Designing a minibinder against a malvid pentatricopeptide repeat protein

The target was a pentatricopeptide repeat-containing protein from malvids, possibly a single domain of it.

Target sequence: MNISGCSVGLGVYVPILKAYGKEHRTAEATQLVMDISNSGLQLDSGSYDTLIEASMSCQDFQSAFTLFRDMRDTRVRDLKGSYLTIMTGLMENHRPELMAAYLDEVVEDPRVEVGTHDWNSIIHAFCKAGRLEDARRTFRRMVFLQFEPNGQTYLSLINGYVAAEKYFGGFS

The site was mostly helical, with a loop at E148 to N150. It offered nonpolar and aromatic side chains, including F139, V143, Y154, L157, I158, Y161 and V162, alongside the charged R136, R140, E148 and E165.

The binder had 71 residues and started from this sequence: MSRRRRRRRRSSSSDIELEEEFLELLEILFKLLEQRKKSRKNGGKNGKKLSRMIKKAYKKLLKVVPELLSQ

The predicted pose of the binder on its target:
């Protein structure tokens, strides 16, 4: 499927999208993603992940979300790779508020298979940002939705509450 | 990452109570750390008492976490 439609498109689009990201040309990057989406190109999950990764590398999170929504409208059954690409990119860019919003958007999609690790990543990112109320709110949200906290969940909260003070590093 | 969405095996009032106790202890610990930071800035007269209270709060957290994990 992709081979007949993709032989020129992806090889051209990914370097250009990354170049736009490097130059902070967000409007051009967004237009490029929209052109790919409108092109009639039927992409497999690997092609979507490549384009999503390119969008994330230019910090064009809206284009990555648009690509993922297009992906969800296809017959692709495994969304986990692209979901993880987005979450990892948001964490690397220190955007835990976007991680939380995105998790809420996709938490009920069975093809994503949200678990305790996803909640832990958001809690950790809020703690690193010093946003302790948001970390606690995220913990309450995960418990309300009946995800089971584990040892990493509790340690992330404890360390987040005291890491800037360095007291718990000294209590050993 | 083929882990299923993990559901609670128990939903009892004691489990909810432990989770709320954990969050309350975190808030207590945070306030004590803020007070000690302010005390050190202002000459540190209460630092030894606050450090003892901080150690107590932390020890309580360490007791609650194993109970939460055994739920």
């Amino acid at each position: 499927m992709n081979i007949s439609g993709c032989s020129v498109g992806l090889g051209v689009y990914v370097p250009i999208l990354k170049a736009y990201g490097k130059e902070h040309r967000t409007a051009e990057a967004t237009q490029l993603v929209m052109d790919i989406s409108n092109s009639g190109l039927q992409l497999d999950s690997g092609s979507y992940d490549t384009l999503i990764e390119a969008s994330m590398s230019c910090q064009d999170f809206q284009s990555a979300f648009t690509l993922f929504r297009d992906m969800r409208d296809t017959r692709v059954r495994d969304l986990k790779g692209s979901y993880l690409t987005i979450m990892t990119g948001l964490m690397e860019n220190h955007r835990p508020e976007l991680m939380a919003a995105y998790l809420d958007e996709v938490v009920e999609d069975p093809r994503v298979e949200v678990g305790t690790h996803d909640w832990n990543s958001i809690i950790h990112a809020f703690c690193k940002a010093g946003r302790l109320e948001d970390a606690r709110r995220t913990f309450r949200r995960m418990v309300f939705l009946q995800f089971e906290p584990n040892g990493q969940t509790y340690l992330s909260l404890i360390n987040g509450y005291v890491a800037a003070e360095k007291y718990f590093g000294g209590f050993s | 990452m083929s882990r299923r969405r993990r559901r609670r095996r128990r939903s009892s009032s004691s489990d909810i109570e432990l989770e709320e106790e954990f969050l309350e202890l975190l808030e207590i610990l945070f306030k004590l750390l803020e007070q000690r930071k302010k005390s050190r800035k202002n000459g540190g007269k209460n630092g030894k008492k606050l450090s003892r209270m901080i150690k107590k709060a932390y020890k309580k957290l360490l007791k609650v976490v194993p109970e939460l994990l055994s739920q």

Its first helix laid F22, L23, L26 and F30 against the site, while E20 and E27 formed salt bridges with target R140 and R136. Its second helix met target I158 through Y58 and L61, and Y154 through V65, L68 and L69. All structures and binding effects described here were computed, not measured. Each candidate was made from the current lead, initially the starting design, and compared with it.

(1) The substitutions L29→A and R40→V, both in the first helix, had a negative predicted effect. L29 had only grazed target V162, and R40 had no stable contact. The candidate could not be placed reliably on the target, which those sparse contacts did not explain. The starting design remained the current lead.

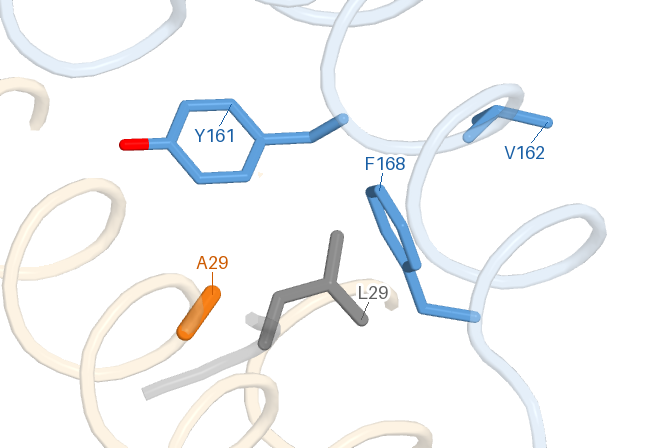
L29→A near target Y161, V162 and F168, with the old side chain in gray, the new one in orange and target residues in blue. The close-ups each come from a single predicted structure, whose polar contacts are dashed; only those that persist from model to model count as bonds in the text.

(2) With E19→K and L23→W in the first helix, the candidate was expected to be a weaker binder and was dropped. E19 had rested on target V143, and L23 on R136, F139 and R140. No dependable binding mode emerged. Tryptophan may have been too bulky for the leucine's space, or lysine unwelcome near the target's arginines.

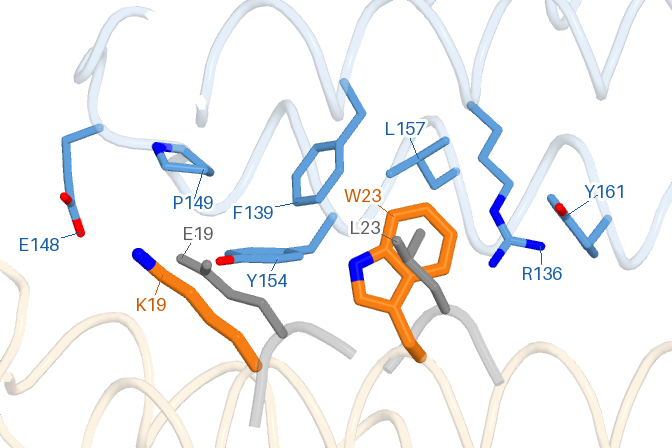
L23→W and E19→K, with target residues including R136, F139, E148 and Y154.

(3) F22→L in the first helix and V65→W in the second gave a negative predicted effect, and neither was kept. F22 had covered target Y154, L157 and I158, and V65 also lay against Y154. The candidate's placement was uncertain. Shrinking one side chain while enlarging another against the same tyrosine plausibly spoiled the fit.

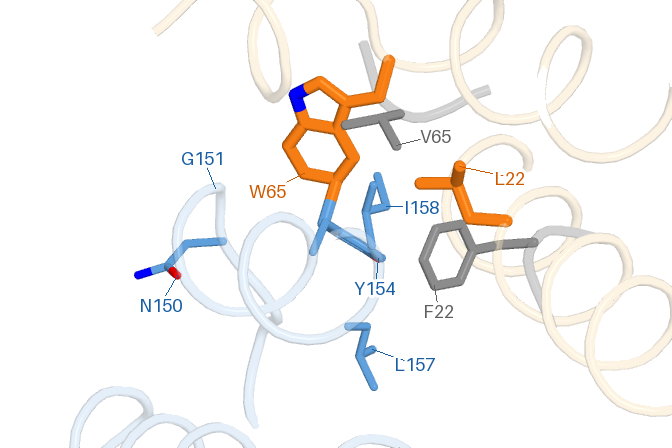
V65→W and F22→L beside target N150, G151, Y154, L157 and I158.

(4) The predicted effect of L33→I and K37→A, farther along the first helix, was positive. L33 had packed against target E165, whereas isoleucine also reached V162 and F168. K37 had only brushed E165, and alanine instead sat against F168. A branched side chain and a small uncharged one may together have suited this nonpolar patch. The candidate became the current lead, and in its model binder R40 formed a salt bridge with E165.

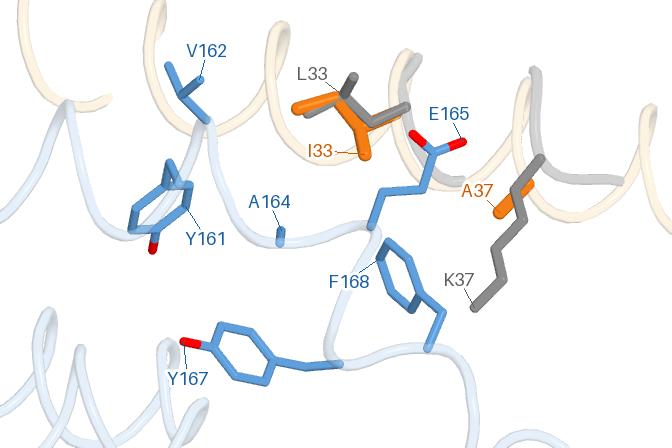
L33→I and K37→A, with target residues including V162, E165 and F168.

(5) Combining E27→D in the first helix with L68→I in the second left predicted binding essentially unchanged. The shorter acid still paired with target R136, and isoleucine still lay on Y154. Both substitutions preserved the original chemistry, which probably explained the tolerance. The current lead stayed in place.

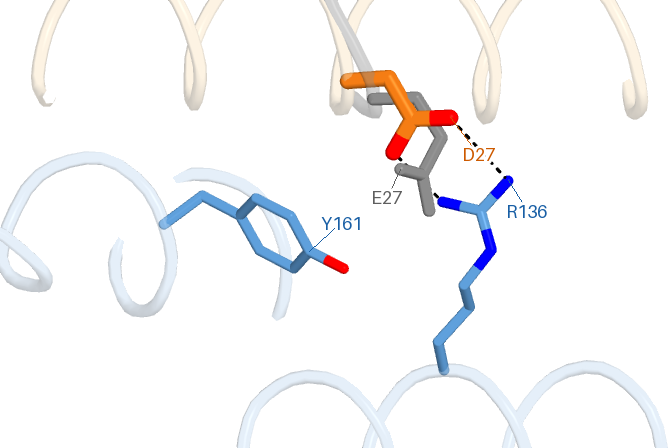
E27→D beside target R136 and Y161.

(6) A candidate carrying I33→H and L69→T, one in each helix, was expected to be a much weaker binder. I33 had contacted target V162, E165 and F168, and L69 had covered N150, G151 and Y154. No reliable complex was obtained, perhaps because more polar side chains replaced hydrophobic packing at both ends of the site. Both substitutions were discarded.

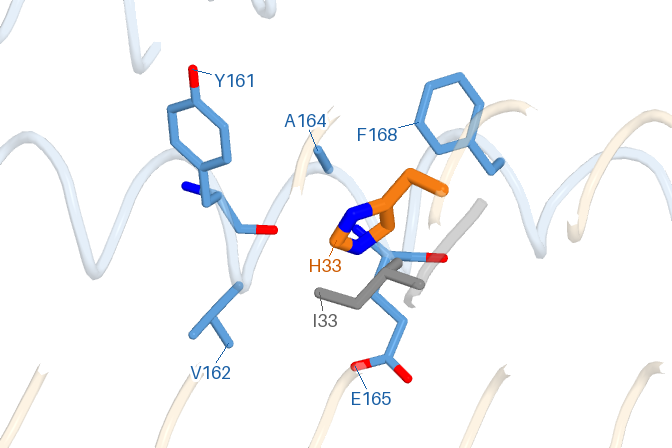
I33→H, with target Y161, V162, A164, E165 and F168.

(7) For R40→I in the first helix with L68→I in the second, the predicted effect was negative, so the current lead stood. Position 40 lost its salt bridge with target E165, while I68 stayed on Y154 and binder E19 gained contact with F139. Since L68→I had appeared harmless in candidate 5, losing the arginine was the likelier cause.

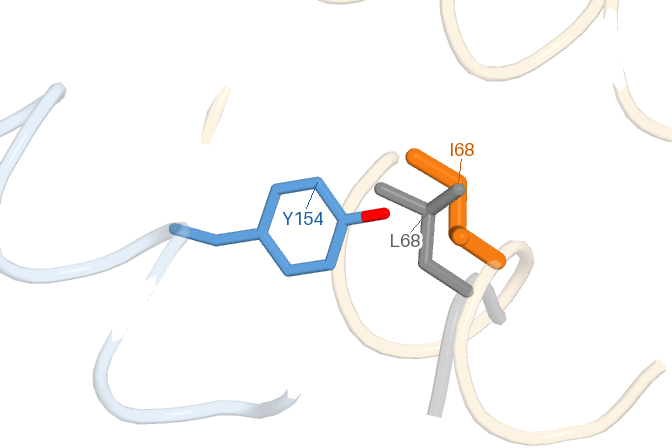
L68→I beside target Y154.

(8) F30→N and R40→K, both in the first helix, yielded an expected weaker binder that was not retained. F30 had touched target L132, Y161 and F168, but asparagine kept only Y161. Lysine, despite its charge, did not maintain the bridge to E165. The binder also shifted, and its L61 left target I158. The short polar amide may have covered Y161 poorly, although the two substitutions could not be separated.

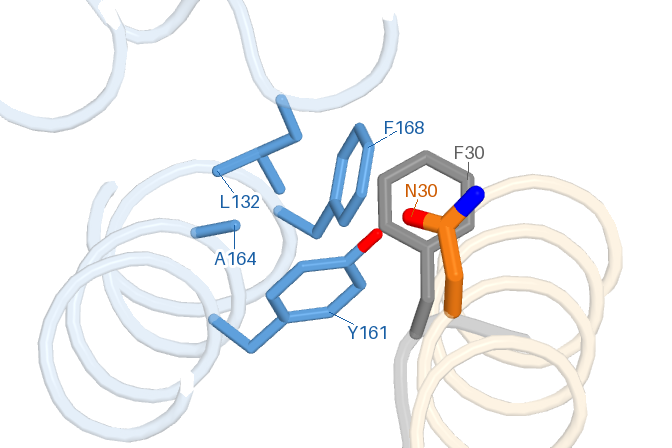
F30→N, with target L132, Y161, A164 and F168.

(9) The neighboring first-helix substitutions F22→W and L23→M were negative in predicted effect. Tryptophan retained target Y154, L157 and I158, while methionine kept R136 and F139 but lost R140. Binder L26 came away from I158, although E27 gained packing against R136 and A37 against E165. The larger ring and more flexible chain may have loosened the central fit. The current lead was unchanged.

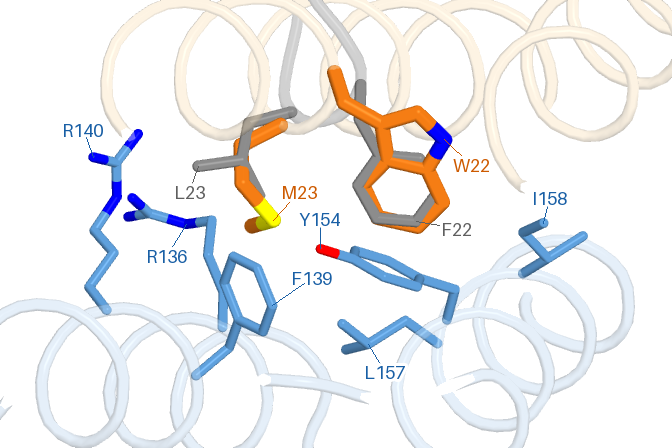
F22→W and L23→M, with target R136, F139, R140, Y154, L157 and I158.

(10) Pairing F22→L in the first helix with L68→F in the second had a strongly negative predicted effect, and the candidate was set aside. Both original residues had packed against target Y154, with F22 also reaching L157 and I158. As in candidate 3, which shared F22→L, no trustworthy placement was found. An aromatic ring at 68 apparently could not replace the one at 22.

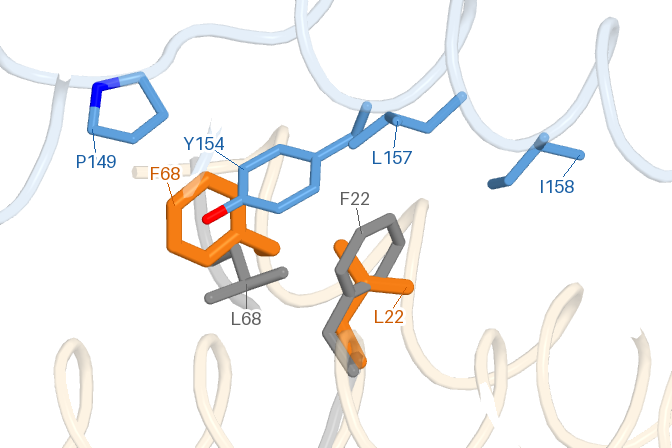
F22→L and L68→F, with target P149, Y154, L157 and I158.

(11) With L29→W and R40→Y in the first helix, a weaker binder was expected. Tryptophan packed against target Y161 and V162, which leucine had merely skimmed. However, tyrosine gave up the E165 salt bridge, binder Y58 lost V162, and L61 lost I158. The large ring may have gained its contacts at the second helix's expense. Neither substitution was carried forward.

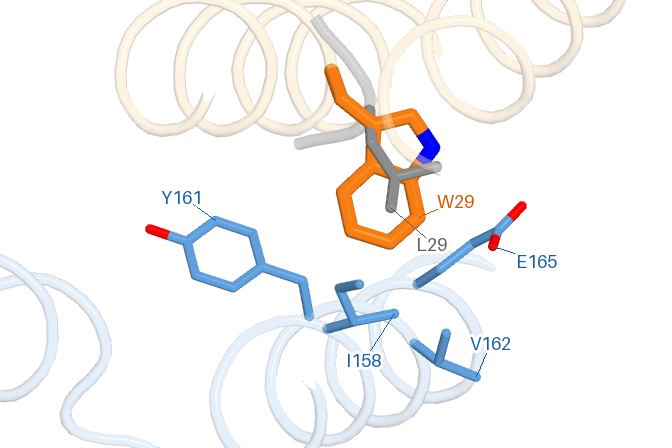
L29→W near target I158, Y161, V162 and E165.

(12) E27→D and F30→K, in the first helix, produced an expected stronger binder, which became the current lead. Aspartate preserved the salt bridge with target R136. Lysine relinquished L132 but still lay against Y161 and F168. Unlike asparagine, it has a long aliphatic stem that could pack on these rings while leaving its charge exposed. The neutral result of candidate 5 hinted that F30→K mattered more, but it was never tested alone.

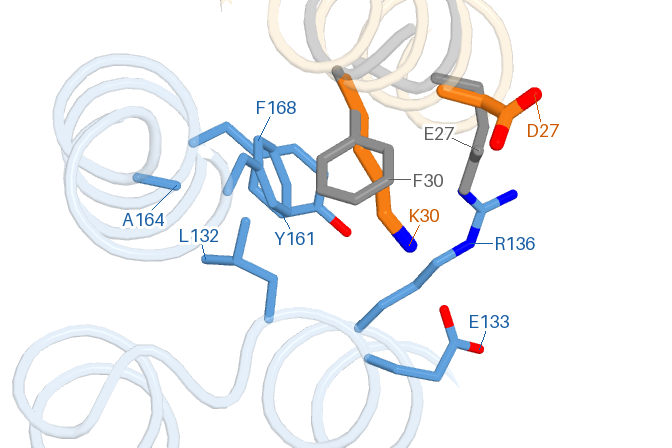
F30→K and E27→D, with target residues including L132, R136, Y161 and F168.

(13) The predicted effect of the second-helix pair K59→R and V65→A was strongly negative, and both were rejected. K59 had made no lasting target contact, whereas V65 had rested on target Y154. The model gave no credible arrangement of the complex. Alanine may have left a gap beside the tyrosine; together with candidate 3, this suggested that position 65 suited a medium-sized side chain.

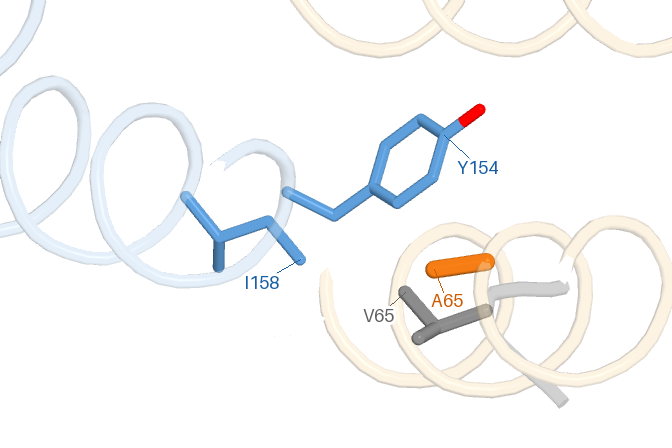
V65→A beside target Y154 and I158.

(14) Near the start of the first helix, D15→Y and E19→I had a positive predicted effect. D15 had lacked a stable contact, while tyrosine lightly touched target V143, P149 and Y154. Isoleucine added F139 to the V143 contact made by E19. The binder shifted, bringing F22 onto F139 and taking K30 and I33 off F168. Replacing acids with hydrophobic side chains probably suited this nonpolar end of the site. This candidate took over as the current lead.

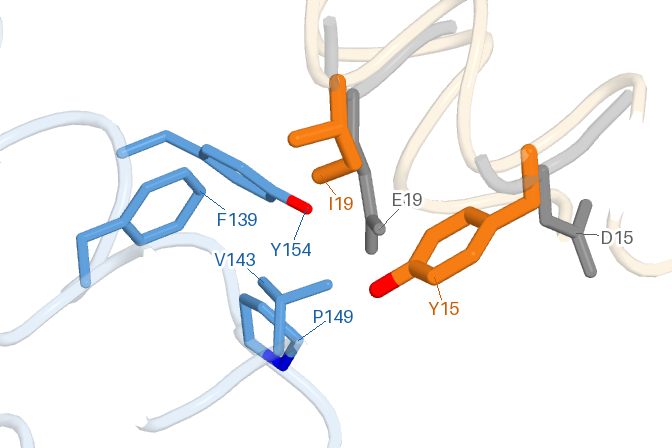
E19→I and D15→Y, with target F139, V143, P149 and Y154.

(15) The first-helix substitutions D27→S and R40→W were expected to make a weaker binder and were not adopted. The salt bridge between D27 and target R136 gave way to a hydrogen bond from serine. Position 40 had no steady contact either in the current lead or as tryptophan, so the lost charge pairing at 27 offered the more direct explanation.

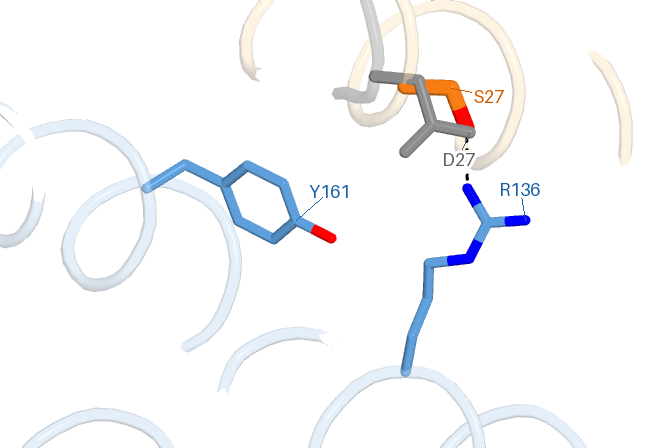
D27→S beside target R136 and Y161.

(16) For Y58→L and P66→A in the second helix, the predicted effect was positive, and both were kept. Y58 had packed against target I158, whereas leucine packed against V162. Position 66 made no persistent target contact before or after. Leucine may have fitted the aliphatic surface better, and removing proline may have steadied the helix, but their contributions were not separated.

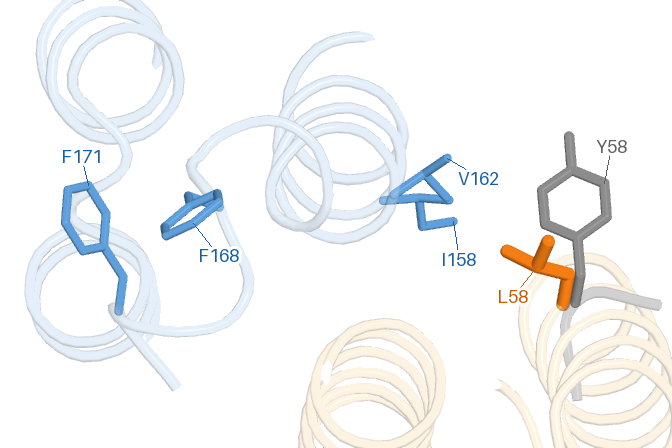
Y58→L, with target I158, V162, F168 and F171.

Candidate 16 was the best design overall, carrying D15→Y, E19→I, E27→D, F30→K, L33→I, K37→A, Y58→L and P66→A. It had a confidently modelled interface and was expected to be a much stronger binder than the starting design.

Final sequence: MSRRRRRRRRSSSSYIELIEEFLELLDILKKLIEQRAKSRKNGGKNGKKLSRMIKKALKKLLKVVAELLSQ

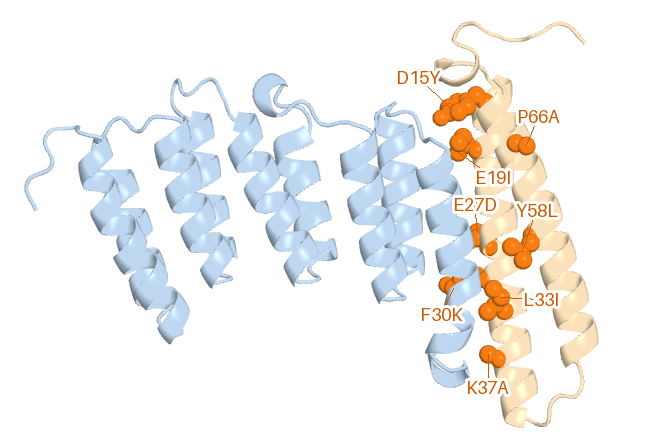
The whole final complex, with the target in pale blue, the binder in pale orange and side chains that differ from the start as orange spheres.

Overall, the predictions favored a closely fitted hydrophobic center: binder I19, F22, L23 and L26 across target F139, V143, Y154, L157, I158 and Y161. They favored medium aliphatic side chains at 33 and 58 against V162, at 61 against I158, and at 65, 68 and 69 around Y154. Position 30 suited a side chain long enough to lie along Y161, even a charged one. Complementary charges bordered the final interface, with binder E20 and D27 facing target R140 and R136, R36 and R40 facing E165, and R9 facing E148.

Because substitutions came in pairs, the cautions remained inferences. The predictions argued against resizing F22 or V65, replacing L23, L29 or R40, making 33 and 69 polar, placing a short amide at 30, and removing the acid at 27.